The starting design was a 64-residue helical minibinder that lay against a largely helical face of its target, a type I restriction-modification DNA specificity domain-containing protein from Bacteroides. All structures and outcomes described here were computed from modelled interfaces, and none was measured.

Target sequence: MSKLKELIQKHCPNGVKYKKLGDFCEIKTGKGITKSDATLGGTYPIISGGQSPMGYYHTFNREANTVTISRVGAYAGFVNYIKELFYLNDKCFSVIPTSEKVSTLFLFYVLKNMESKIKELQSEGGVPTINTTKVSNIEIPLPPFEIQEEVVRILEHFTKLQTELQTELQTRKEQYEYYRNELLSFQKITEE

Starting design: LSEDFIRAMLKVLLRMIENPPEFSPEKARKEFEKIMEEMGGDYDREEVEEMVEEFLEFLEEDEE

The binder's first helix made most of the contact. Its Ile6, Met9, Leu10 and Leu13 covered a mainly nonpolar patch that included the target's Tyr109, Val110, Ile154, Leu155 and Phe158. Further along, binder Leu14 met target Pro141, Ile17 nestled among target Ile8, Val16 and Ile147, and Glu18 formed a hydrogen bond with target Tyr18. The third helix added Phe55 and Phe58, both resting against the target's Ile154 and Phe158. This design served as the first baseline.

In trial 1, M9K was flagged for a large drop in predicted affinity. Met9, in the first helix, had lain against the target's Leu155 and Phe158, whereas the lysine variant could not be placed on the target with confidence. No new contacts could therefore be read, but burying a charge between nonpolar side chains is a plausible cause.

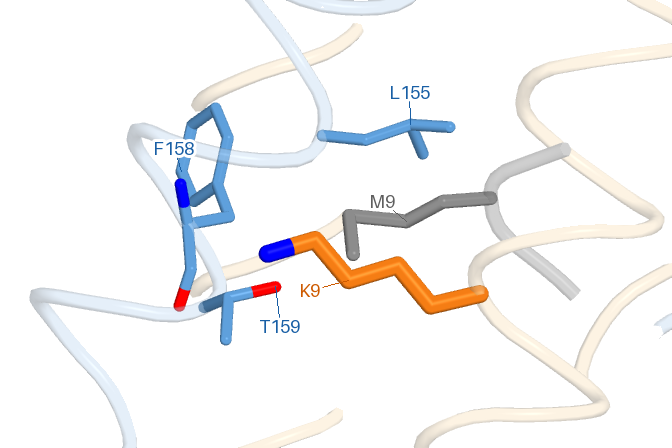
M9K near target Leu155, Phe158 and Thr159, with the variant laid onto the earlier design's pose; in the close-ups, old side chains are gray, new ones orange and target residues blue. These views use one predicted model apiece and draw its polar contacts as dashes; the discussion ignores those that don't recur across predictions.

Trial 2, M9F, was a probable improvement in binding. The new ring kept the contact with target Phe158 but gave up Leu155. Some contacts elsewhere lapsed, while binder Ile6 reached Phe158, Phe23 reached target Lys5 and Phe58 reached target Arg153. An aromatic partner may suit Phe158 better than flexible methionine, while keeping the site nonpolar. M9F entered the baseline.

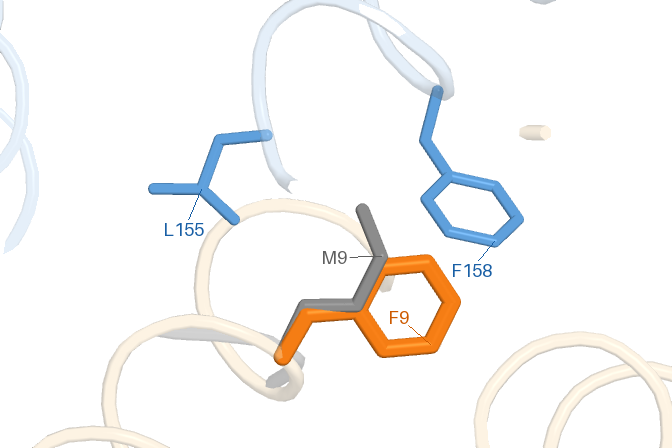
M9F beside target Leu155 and Phe158.

Under the L1F mutation of trial 3, interaction with the target was predicted to be essentially unaffected. At the binder's N-terminus, Leu1 had touched target Phe158 and Gln162, with a backbone hydrogen bond to the latter. Phenylalanine kept both neighbours and added Leu161 but lacked the hydrogen bond, perhaps an even trade. Leu1 stayed.

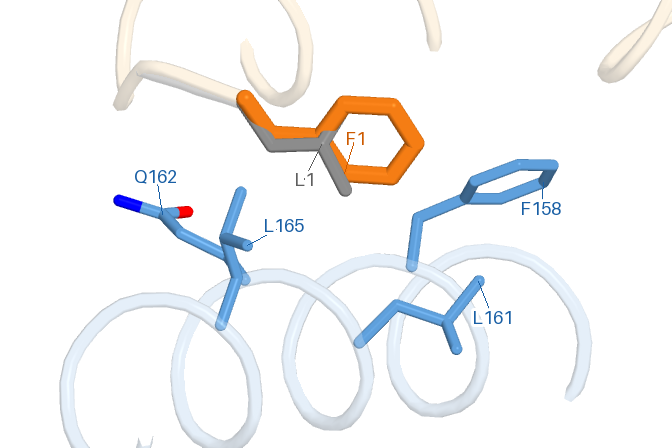
L1F with target Phe158, Leu161, Gln162 and Leu165.

With L1F+E3K in trial 4, the binder was expected to bind less readily. Phe1 now only grazed target Gln162 and Gln166, and position 3, early in the first helix, remained at the fringe of Gln162. Since L1F alone had been neutral, the lysine was implicated, by itself or in combination. A positive charge near a helix's N-terminus opposes the helix dipole and may have unsettled this end. The pair was dropped.

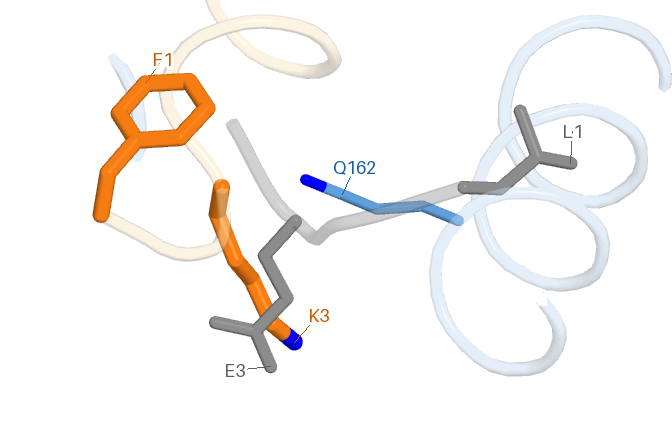
L1F+E3K near target Gln162, with the old binder laid onto the new pose.

Trial 5, E63K, left predicted affinity about level. Glu63, in the C-terminal tail, had no lasting partner in the baseline, and lysine reached the target's Met1 and Ser2. Contact between two probably mobile chain ends seemed to be worth little, and the mutation was not kept.

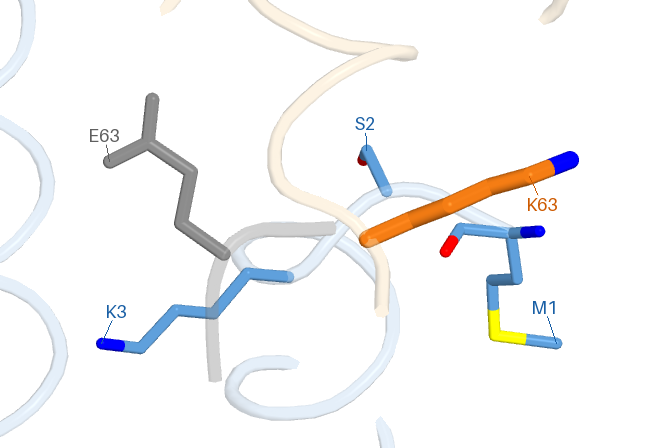
E63K near target Met1, Ser2 and Lys3, with the old binder laid onto the new pose.

Trial 6, E3R+L59G, was a probable impairment, and a large one. Arginine, like glutamate before it, only skimmed target Gln162. Leu59, in the third helix, had leaned on target Ile154, whereas glycine merely brushed target Met1. Glycine removes a nonpolar side chain and tends to loosen helices, but position 3 had again turned positive, so neither mutation could take the blame alone. The baseline stood.

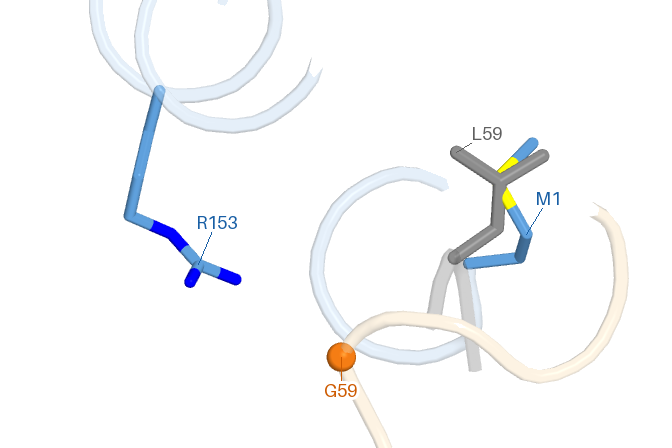
L59G near target Met1 and Arg153, with the old binder laid onto the new pose.

Under R7F, in trial 7, the modelled interaction was about as favourable as before. Arg7, in the first helix, had scarcely reached target Asn113, while phenylalanine spread across Tyr109, Lys112 and Asn113. Among other shifts, however, binder Ile6 lost Tyr109, suggesting that the ring redistributed packing more than it added any. Arg7 was retained.

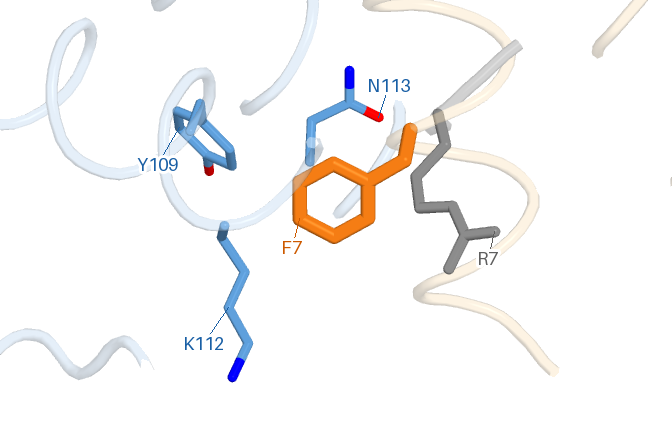
R7F with target Tyr109, Lys112 and Asn113.

Carrying L59F+E64M in trial 8, the binder was predicted to bind less well. Phe59 did not hold leucine's contact with target Ile154, and binder Phe58 lost target Arg153. The terminal position 64 had no stable partner as either residue. A poor fit of the rigid ring at position 59 was the likelier explanation, although it was not tested alone. Neither mutation was kept.

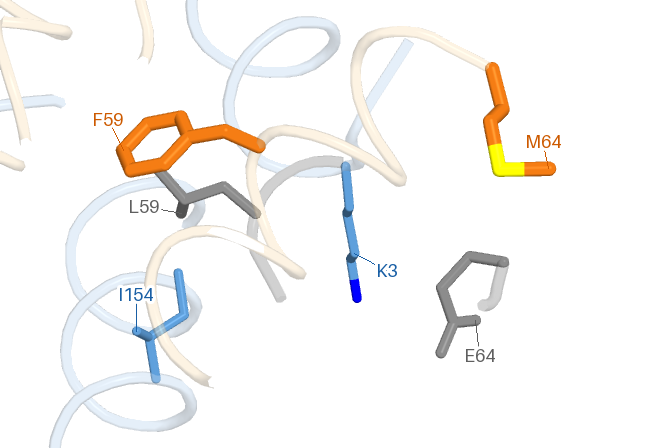
L59F+E64M with target Lys3 and Ile154.

Trial 9, L1Y+S2Y, registered no real change in computed affinity. Tyr1 gave up leucine's contacts with target Phe158 and Gln162, while Tyr2, at the start of the first helix, settled against Gln162, which serine had hardly reached. Either the changes offset each other or these peripheral contacts mattered little. The baseline was unchanged.

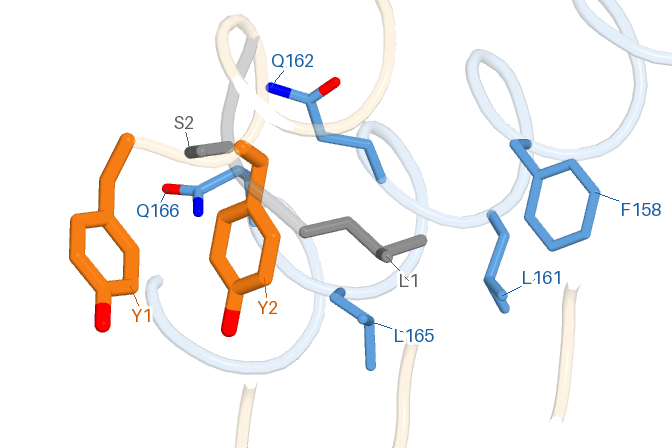
L1Y+S2Y with target Phe158, Leu161, Gln162, Leu165 and Gln166.

In trial 10, L1W+F23L was a probable setback for binding. Tryptophan kept target Phe158 and reached Leu165 but lost Gln162 and its hydrogen bond. In the loop after the first helix, Leu23 touched target Lys5 just as Phe23 had. Position 1 had tolerated other rings, so either tryptophan's bulk or the smaller loop residue might have been responsible, and the contacts did not distinguish them. Both were discarded.

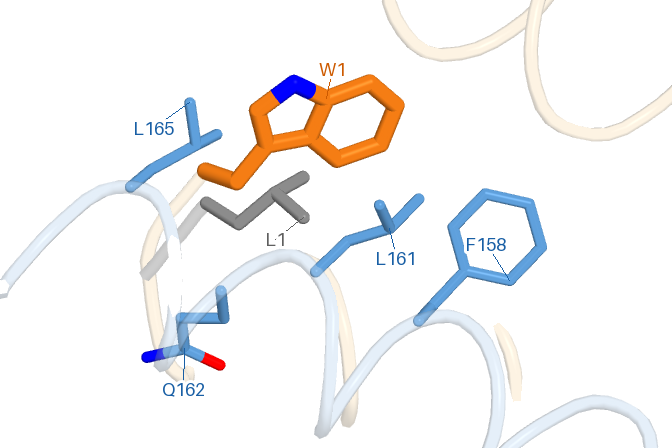
L1W with target Phe158, Leu161, Leu165 and Gln162.

Under R7H+K11P, in trial 11, interaction was predicted to be strongly disfavoured. His7 formed a hydrogen bond with target Asn113, and Pro11 touched that residue as Lys11 had. The pose shifted, however: binder Glu3 gained a salt bridge with target Lys112, while Ile6, Leu10 and Leu59 lost the target's Phe158, Leu155 and Ile154, respectively. Proline lacks the amide hydrogen needed within a helix and may have distorted this one, though its effect was not isolated. The pair was set aside.

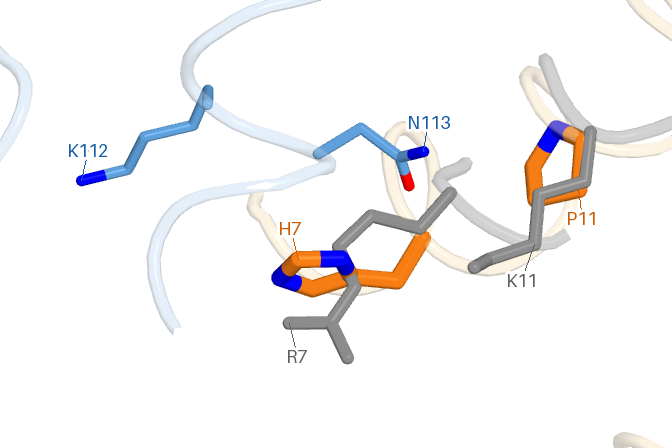
R7H+K11P beside target Lys112 and Asn113.

With L14F in trial 12, the binder was expected to bind far less readily. Leu14, in the first helix, had rested on target Pro141, and phenylalanine added Phe106 and Val110. Yet despite other new contacts, binder Ile6 again lost target Phe158 and Leu59 lost Ile154. The larger ring may have acted as a wedge, gaining neighbours locally while disturbing the wider fit. Leu14 stayed.

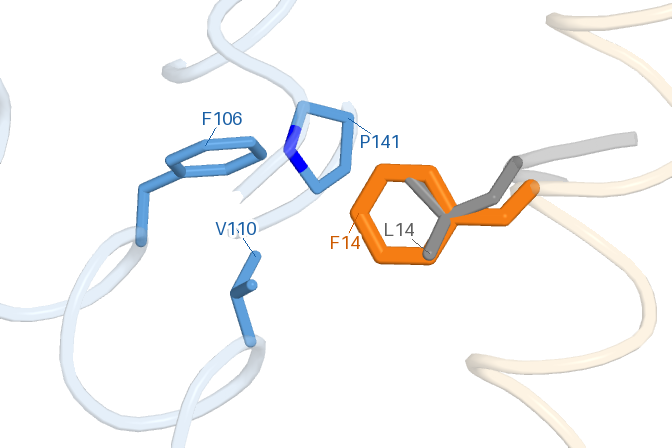
L14F among target Phe106, Val110 and Pro141.

Trial 13, S2A+E63P, raised predicted affinity. Ala2 sat against target Gln162 more fully than serine had, Pro63 brought the tail onto target Lys3 and Arg153, and binder Phe55 regained target Ile154. Tyr2 and Lys63 had also made contacts without an evident gain, so touching the target was apparently not enough. Proline's rigidity may have steadied the tail, but the credit belonged to the pair, and both joined the baseline.

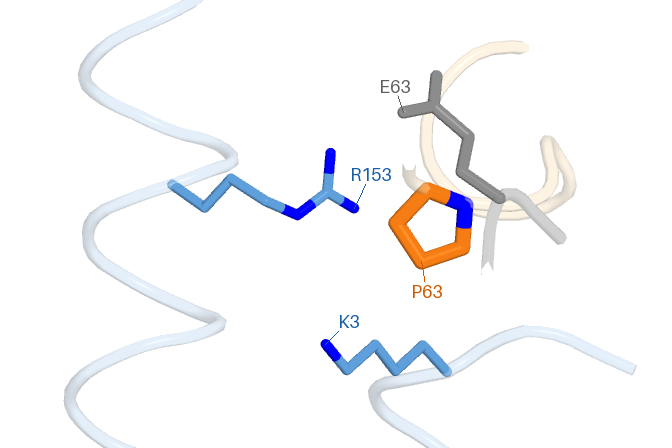
E63P with target Lys3 and Arg153.

Trial 14, I35S+V48I, was a probable gain in binding. Neither position 35, in the second helix, nor position 48, in the third, had a persistent target contact before or after. The contacts thus offered no explanation, although an effect on the binder's own fold was conceivable. Both mutations were carried forward.

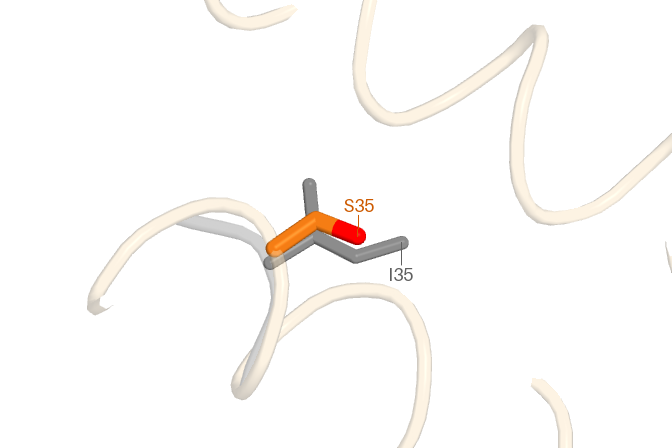
I35S, with no target residue close enough to be drawn.

Under K11E+L59W, in trial 15, the predicted interaction was much weaker. Glu11 formed a hydrogen bond with target Asn113, but binder Arg7 lost a salt bridge that it made with target Glu115 in this baseline, possibly because of the new negative charge nearby. Trp59 kept leucine's contact with target Met1 but lost Ile154, as did binder Phe55, and Pro63 left target Arg153. Either mutation could have contributed, and neither was adopted.

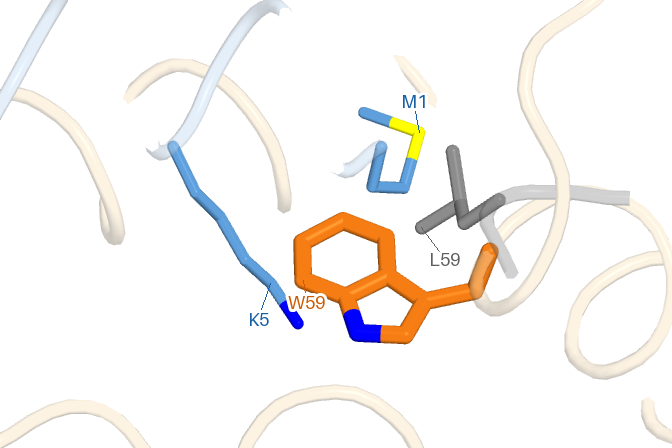
L59W near target Met1 and Lys5, with the old binder laid onto the new pose.

The best design was therefore that of trial 14, carrying S2A+M9F+I35S+V48I+E63P. Its interface was modelled with confidence, and it was predicted to bind far better than the starting design.

Final design: LAEDFIRAFLKVLLRMIENPPEFSPEKARKEFEKSMEEMGGDYDREEIEEMVEEFLEFLEEDPE

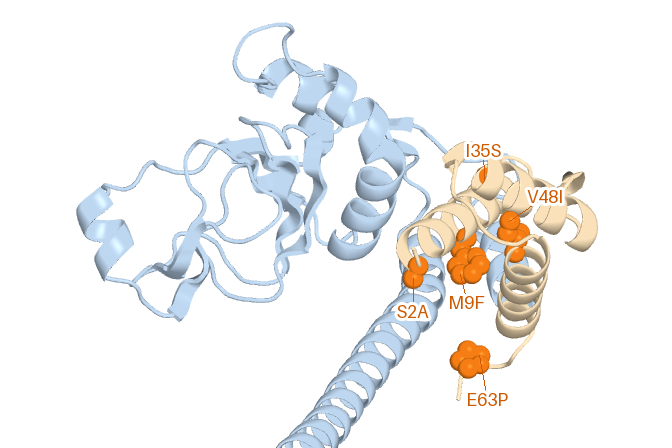
The final complex, with the target pale blue, the binder pale orange and the side chains that differ from the start shown as orange spheres.

Overall, the predictions favoured a well-fitted nonpolar surface over the target's Tyr109, Ile154, Leu155 and Phe158. On the binder, that meant phenylalanine at position 9 and leucine at 14 and 59, supported by the untested Ile6, Leu10, Leu13, Ile17, Phe55 and Phe58, with Glu18 hydrogen-bonding to target Tyr18. Ala2 with Pro63, and Ser35 with Ile48, were favoured as pairs, while extra aromatic contact at positions 1 and 7 brought no gain. The clearest things to avoid were lysine at 9 and a bulky ring at 14. Variants with a positive charge at 3, proline or glutamate at 11, or glycine or an aromatic residue at 59 also fared poorly, though always alongside another mutation. Keeping the nonpolar core seated appeared to matter more than adding contacts around it.